# Fitting a nanobody to a BCAM0308 family protein

How can one binder suit a surface where greasy and charged side chains sit close together? Covering nonpolar groups is usually rewarding, but polar groups stripped of water need new partners. This is the problem posed by a patch of helix, strand and loop on a BCAM0308 family protein from Stutzerimonas kunmingensis. All structures and effects described here come from calculation, not experiment.

Target, possibly a single domain: MIDASNAEEAICPACQRIAEDVSAGTIRLRGAFVKAHADELSGLIRNTEEKEKAEHPLERLMAISDEPDGLRVTTTGLHLARRIGHALEAAYDGDLKIHYDGEEYYVDVLWQRD

Starting nanobody: DVQLQESGGGSVQAGGSLTLSCTASGLISNNYLTGWYRQAPGKERELIATILTEDWTSYKDSVQGRFIITRDNTGDNTKSTVTLQMNRLKPEDTAVYYCNTRELGGPKNTWGQGTRVTVSS

This is the structural model for those sequences.
């Protein structure tokens, strides 16, 4: 099937990022609440991916990793990262900061809750 | 778990065709993004064709309309073959071609060892 999305010069950008292990989104969950509820939070994160990929098939989780102060999540696209951040805030409050860089096509999400 | 073996490389004159095959030791499902890369001498490796499903493929502009990626899971359920049909080959297509398959949302990322394609003018 020919991709009618009219690439000028490039293959699918999400495909390229996946191929190179370059995430477009990073979410860091920090604080005592995160360490105490890691399994529950991982479940929310994966459910959020399920909803997002139904609409945008290449918005996927790349990794969920334990860190000494919480969890680190990487995604293939910006939208899933932002959606995860908002889902965390909506479900558990806490402090949410989102930094979007349109020129570099990435987003950093920090969610903190003690 | 999935291992990849490429075949089909060789030498061909410009205008000719070659078929590359990437045989996996397991099923490549719709949860895997599979692609063909190539690396010409002195150049960076580049992704040129990808497949996620029979209906979802994408190509680099330089190969669009000349190369066709397909996946065959219909034979033995324990194996998959991803094929790159290369038509109207040009000297600029000369490279080592690599097959890669990557699990989306999981840790698996597997490369083949590469197959050389030489296109003579």

Numbering runs sequentially along each chain, without an antibody scheme. Every mutation is in the nanobody, whose binding loops are called CDRs, and each mutant is compared with the running best. That is initially the starting design, which cannot be placed reliably on the target.

## 1. Leu104Phe

Q: What does Leu104Phe, an aromatic substitution in CDR3, do?

A: Predicted affinity falls. Neither version has a dependable position on the target, so contacts cannot explain the difference. Leu104 stays.

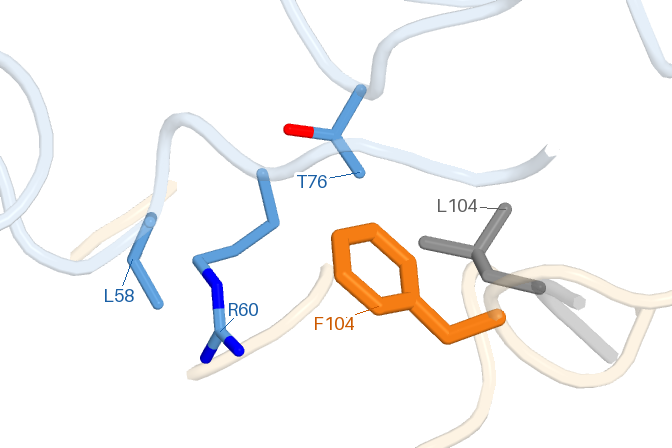
Leu104Phe in an overlay near target Leu58, Arg60 and Thr76, with the old side chain gray, the new one orange and target residues blue. These views use one predicted model apiece and draw its polar contacts as dashes; the text counts only contacts that most of the models share.

## 2. Ser58Leu

Q: How does Ser58Leu, replacing a small polar CDR2 residue with a greasy one, fare?

A: It is disfavored by the calculation. Placement is uncertain before and after, leaving no contact to blame. Ser58 stays.

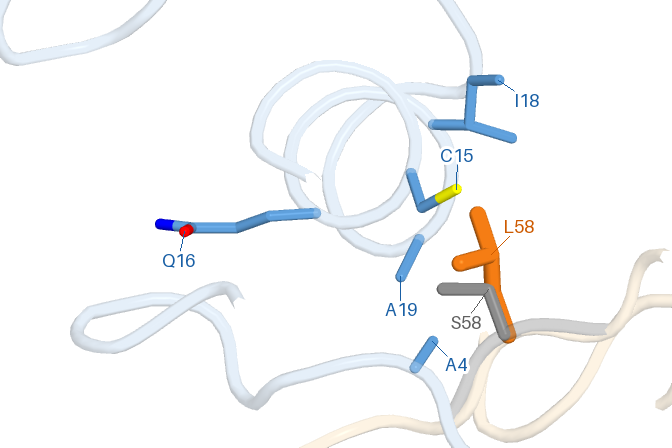
Ser58Leu in an overlay near target Cys15, Gln16, Ile18 and Ala19.

## 3. Trp56Val

Q: What follows when Trp56Val shrinks a CDR2 side chain?

A: Computed binding is essentially unchanged. Removing the large ring leaves the complex as ill-defined as before, and the starting design remains the running best.

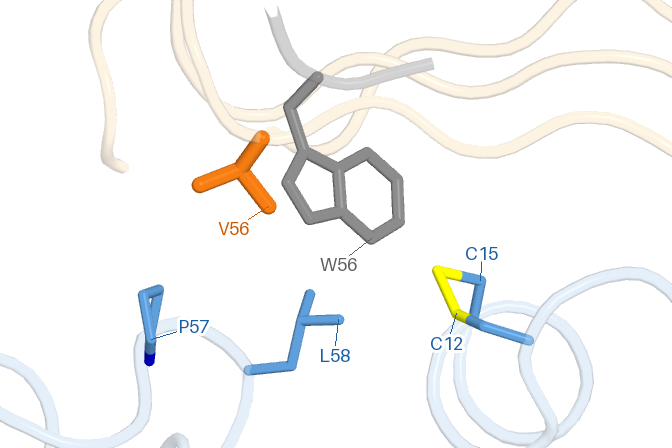
Trp56Val near target Cys12, Cys15, Pro57 and Leu58.

## 4. Trp56Ile

Q: And Trp56Ile, with one more carbon than valine?

A: Predicted affinity rises. The nanobody now has a credible placement, with Ile56 resting against target Pro57. Proline's ring offers a small nonpolar surface, which isoleucine may reach better than valine and fit better than tryptophan. This mutant becomes the running best.

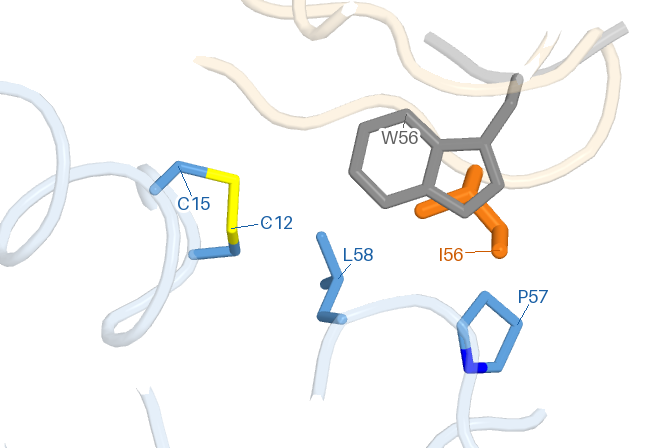
Trp56Ile near target Cys12, Cys15, Pro57 and Leu58.

## 5. Gly106Arg

Q: What happens when Gly106Arg adds a long, charged side chain to CDR3?

A: Computed binding goes down sharply. Gly106 has no lasting target contact, yet the mutant loses its defined placement. The loop may need glycine's backbone freedom, so Gly106 stays.

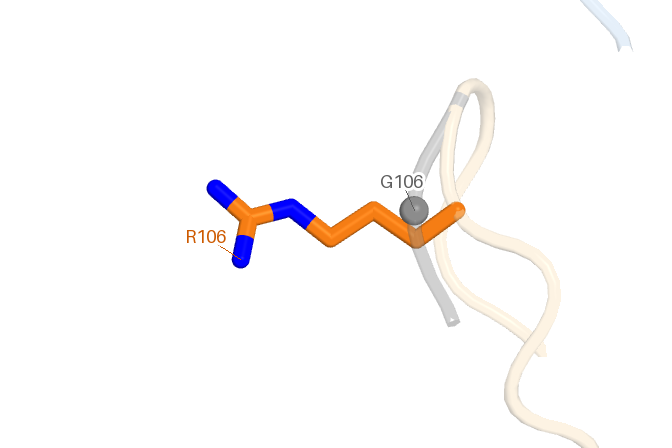
Gly106Arg in an overlay, with no target residue close enough to draw.

## 6. Leu104Tyr

Q: How does the running best respond to Leu104Tyr in CDR3?

A: The mutation is expected to reduce affinity greatly. Leu104 lies against target Ile18 and Arg60, whereas tyrosine leaves the docking uncertain. A rigid ring may fit this spot poorly, and leucine is kept.

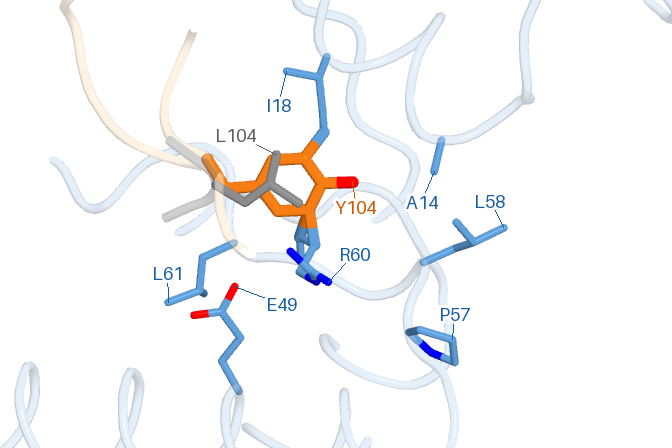
Leu104Tyr near target Ile18, Glu49, Arg60 and Leu61.

## 7. Gly105Asn

Q: What comes of Gly105Asn, which puts an amide next door in CDR3?

A: It is predicted to destabilize the complex severely. Gly105 only grazes target Arg46 and Leu61, and asparagine yields no reliable arrangement. Light contact need not mean room for a side chain. Gly105 stays.

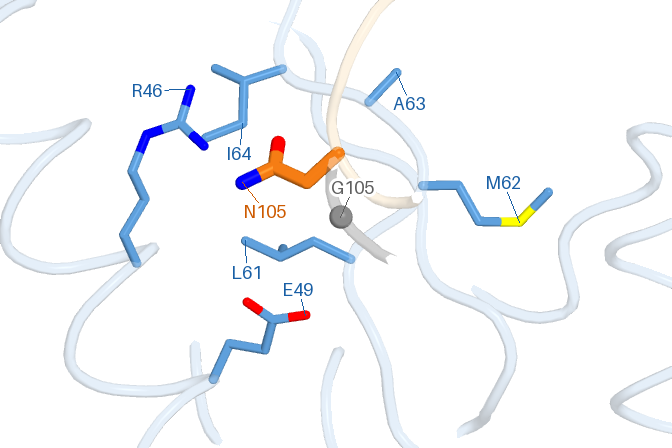
Gly105Asn near target Arg46, Leu61, Met62 and Ile64.

## 8. Ser58Met

Q: What does the flexible side chain of Ser58Met do in CDR2?

A: Predicted affinity falls steeply. Ser58 sits against target Ile11, while the methionine mutant cannot be placed with confidence. Both larger, nonpolar replacements are disfavored, suggesting a need for small size or a hydroxyl. Serine is kept.

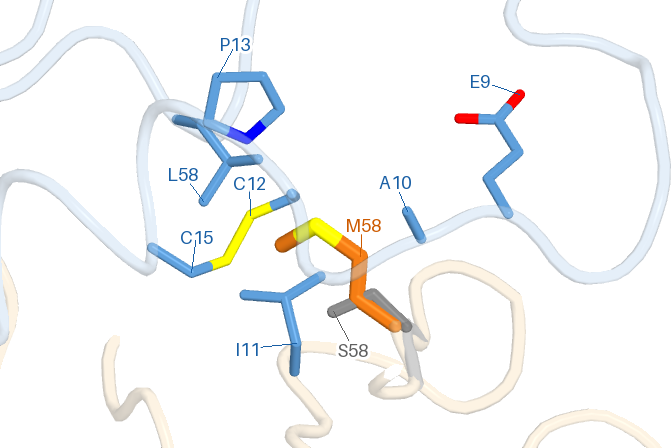
Ser58Met in an overlay near target Ala10, Ile11, Cys12 and Pro13.

## 9. Leu33Met

Q: How does Leu33Met, exchanging nonpolar residues in CDR1, turn out?

A: The calculation strongly disfavors it. Leu33 covers Cys15 and Ile18 on a target helix, and methionine leaves the complex poorly defined. Greasiness alone seems insufficient, and a branched shape may matter. Leu33 stays.

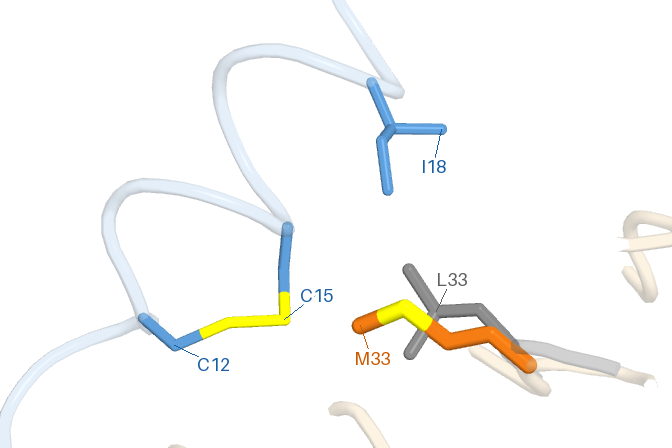
Leu33Met in an overlay near target Cys12, Cys15 and Ile18.

## 10. Asn109Gly

Q: What happens when Asn109Gly removes a side chain late in CDR3?

A: Computed binding goes up. Neither residue has a persistent target contact, but the nanobody shifts. Its Leu33 now reaches target Ala19, its Tyr37 hydrogen bonds to the Ala19 backbone, and its Leu47 trades target Ile11 for Glu20. Nanobody Tyr59 loses a backbone hydrogen bond with Ile11.

The effect appears indirect, perhaps through a more pliable loop. The running best now carries Trp56Ile and Asn109Gly.

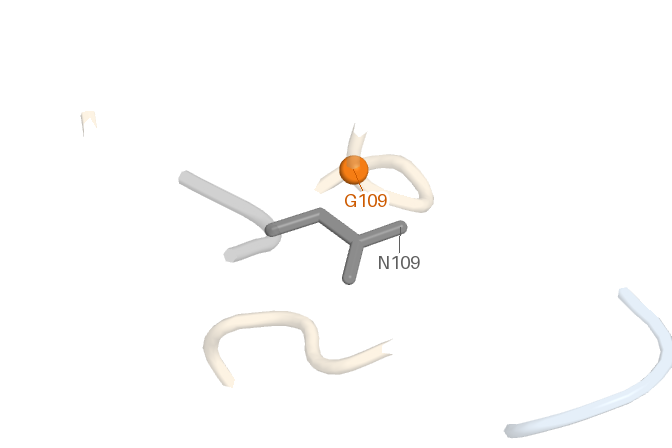
Asn109Gly, with no target residue close enough to draw.

## 11. Leu33Ile

Q: What does Leu33Ile, which moves a branch point in CDR1, do?

A: It is expected to enhance affinity greatly. Ile33 keeps target Cys15 and Ile18 but releases Ala19 as the nanobody shifts again. Nanobody Asn31 gains hydrogen bonds to target Glu49 and Lys53. Framework Leu47 returns to target Ile11 and leaves Gln16 and Ala19, while Tyr37 loses its bond to Ala19.

Branching nearer the backbone than in leucine may seat CDR1 so that its polar partners line up. Leu33Ile joins the running best.

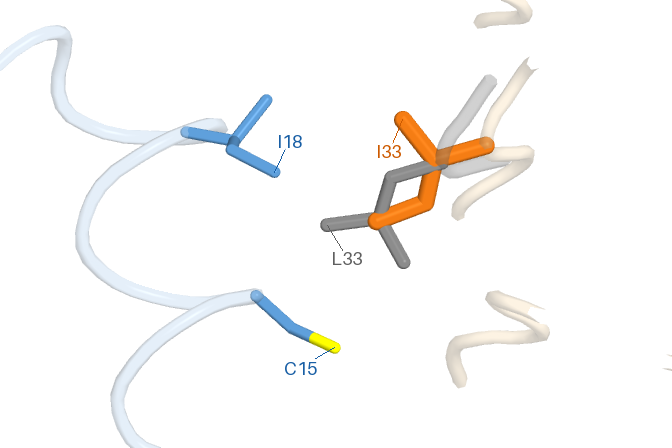
Leu33Ile in an overlay near target Cys15 and Ile18.

## 12. Tyr59Ile

Q: How does Tyr59Ile, removing a ring from CDR2, fare?

A: Predicted affinity falls a long way. Tyr59 merely brushes target Ala10 and Ile11, yet isoleucine leaves no trustworthy placement. Such light contacts do not explain the loss. Tyr59 stays.

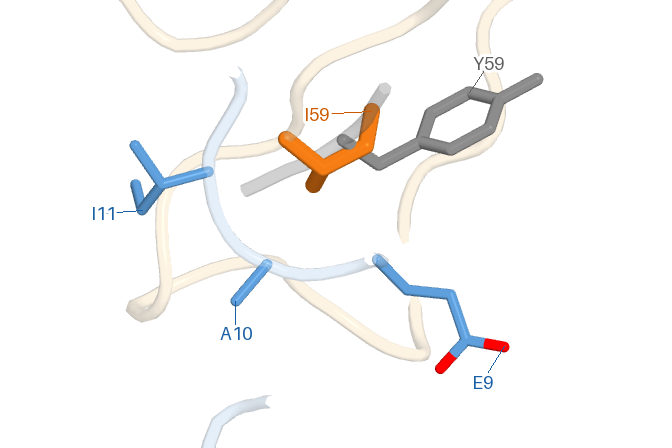
Tyr59Ile near target Glu9, Ala10 and Ile11.

## 13. Arg102Lys

Q: What follows from Arg102Lys, which keeps a positive charge in CDR3?

A: Computed binding goes down markedly. Arg102 hydrogen bonds to the backbone of target Met62, whereas lysine forms a salt bridge with target Asp21. Nanobody Leu47 gains target Gln16, but Asn31 loses its bonds to Glu49 and Lys53, and Gly105 loses its backbone bond with target Ile64.

Arginine's broad hydrogen-bonding head may hold a wider network in register, so it is kept.

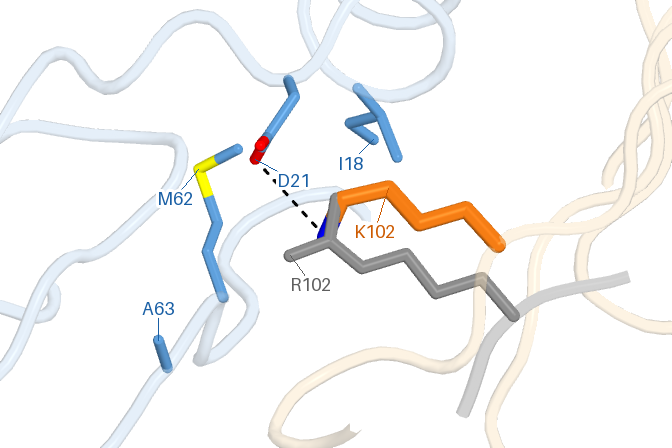
Arg102Lys near target Ile18, Asp21, Met62 and Ala63.

## 14. Thr50Trp

Q: What does the added bulk of Thr50Trp do in CDR2?

A: It is predicted to destabilize the complex greatly. Thr50 nestles against target Ile11 and Cys15, and with tryptophan the docking becomes doubtful. The double ring is probably too large here. Thr50 stays.

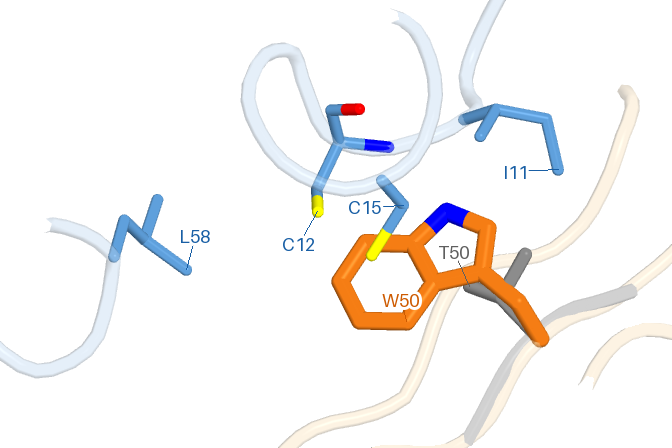
Thr50Trp in an overlay near target Ile11, Cys12, Cys15 and Leu58.

## 15. Leu104Thr

Q: How about Leu104Thr, a smaller, more polar choice in CDR3?

A: The mutant is heavily disfavored by the calculation. Leu104 leans on target Arg60, and its backbone hydrogen bonds to target Arg46. Threonine gives no secure placement, perhaps because it lacks leucine's nonpolar reach. Leucine is retained.

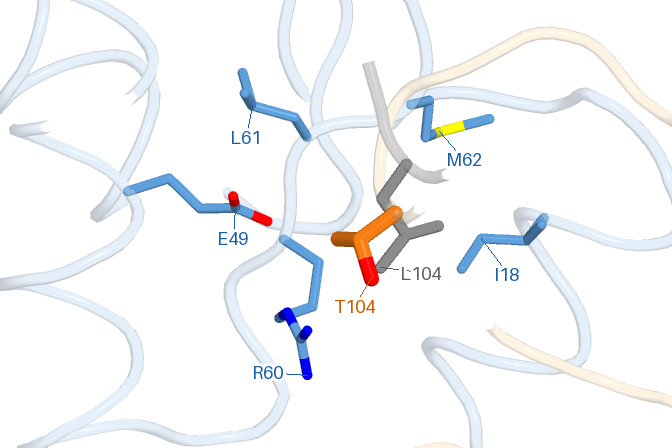
Leu104Thr in an overlay near target Ile18, Glu49, Arg60 and Leu61.

## 16. Ile56Trp

Q: With the other mutations present, what does the CDR2 reversion Ile56Trp do?

A: Predicted affinity drops sharply. Ile56 touches target Pro57, and restoring tryptophan makes the placement uncertain again. The later mutations apparently do not substitute for this fit, so Ile56 stays.

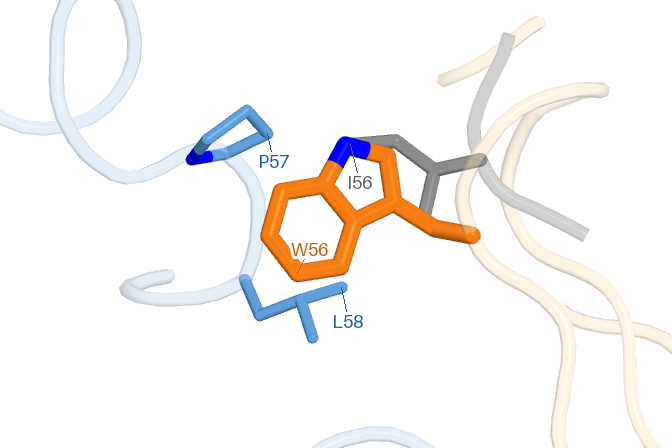
Ile56Trp near target Pro57 and Leu58.

## 17. Gly105Ala

Q: What comes of Gly105Ala, a single added methyl in CDR3?

A: It is expected to reduce affinity severely. By now Gly105 hydrogen bonds through its backbone to target Arg46 and to the backbones of Met62 and Ile64. Alanine, like asparagine, unsettles the docking. Close pairing with this target strand probably requires glycine's small size or flexibility, and it is kept.

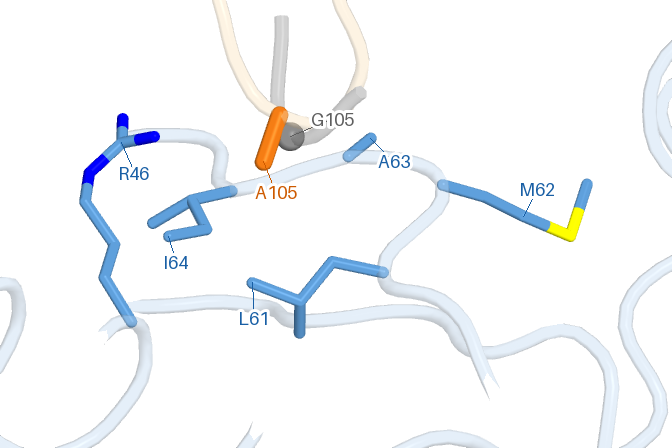
Gly105Ala near target Arg46, Met62, Ala63 and Ile64.

## 18. Asn31His

Q: How does Asn31His, exchanging polar residues in CDR1, turn out?

A: Computed binding goes down steeply. Asn31 hydrogen bonds to target Glu49, Lys53 and Arg60, while histidine leaves the complex unresolved. A compact amide can donate to an acid and accept from bases at once, in a geometry the ring probably cannot copy. Asn31 stays.

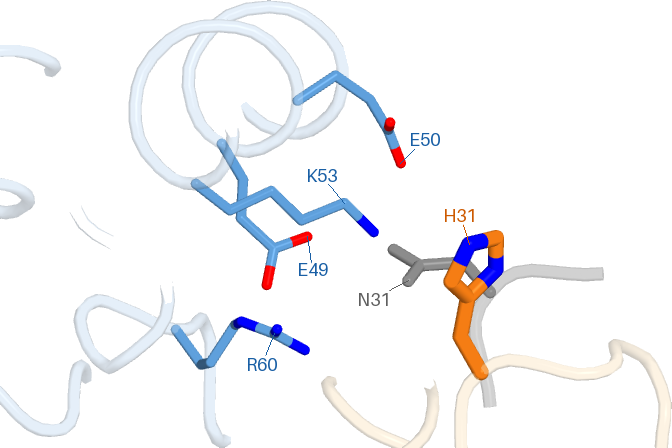
Asn31His near target Glu49, Glu50, Lys53 and Arg60.

## 19. Leu104His

Q: What does Leu104His, a small polar ring in CDR3, do?

A: The calculation disfavors it by a wide margin. Leucine's contact with target Arg60 and backbone bond to Arg46 give way to an uncertain placement. With phenylalanine, tyrosine and threonine also disfavored, both leucine's shape and its nonpolar character seem to matter. It stays.

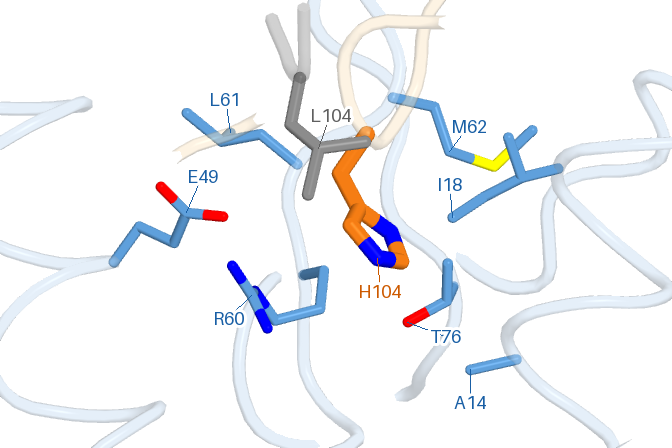
Leu104His in an overlay near target Ile18, Glu49, Arg60 and Leu61.

## What this target asks of a binder

The overall best design carries Leu33Ile, Trp56Ile and Asn109Gly. Its predicted affinity is far above the starting design's, and its interface is modelled with confidence.

Final nanobody: DVQLQESGGGSVQAGGSLTLSCTASGLISNNYITGWYRQAPGKERELIATILTEDITSYKDSVQGRFIITRDNTGDNTKSTVTLQMNRLKPEDTAVYYCNTRELGGPKGTWGQGTRVTVSS

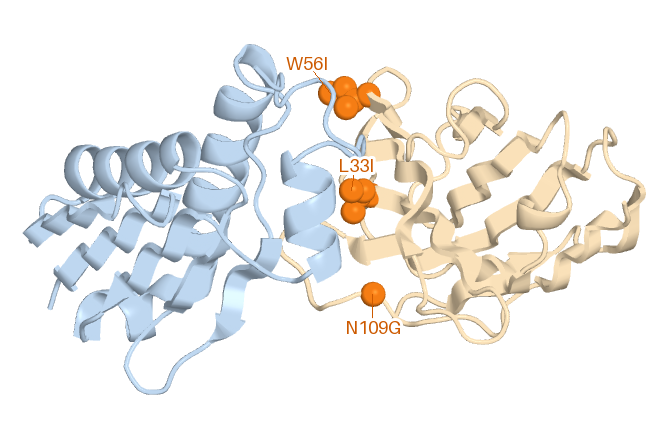
The final complex, with the target pale blue, the nanobody pale orange and side chains that differ from the start as orange spheres.

On the nonpolar surfaces, the predictions favor modest, branched side chains: Ile33 against target Cys15 and Ile18, Ile56 against Pro57, and Leu104 against Arg60. Around target Ile11 they favor small residues, with Thr50 also touching Cys15 and Ser58 hydrogen bonding to the Cys12 backbone.

For the polar groups, they favor precise partners: Asn31 for target Glu49, Lys53 and Arg60, Arg102 for the Met62 backbone, and Gly105 for Arg46 and the strand backbone. Nanobody Gly106, Gly109 and Tyr59 are also preferred despite little or no contact.

Other contacts are untested by mutation. Nanobody Leu47 meets target Ile11, Leu52 meets Arg60, Lys108 forms a salt bridge with Asp21, and Asp61 lies near the like-charged Glu8.

The predictions argue against extra bulk at nanobody positions 50, 56 and 58, rings at 104, and side chains at 105. They also warn against treating similar residues as interchangeable, whether methionine for leucine at 33, histidine for asparagine at 31, or lysine for arginine at 102.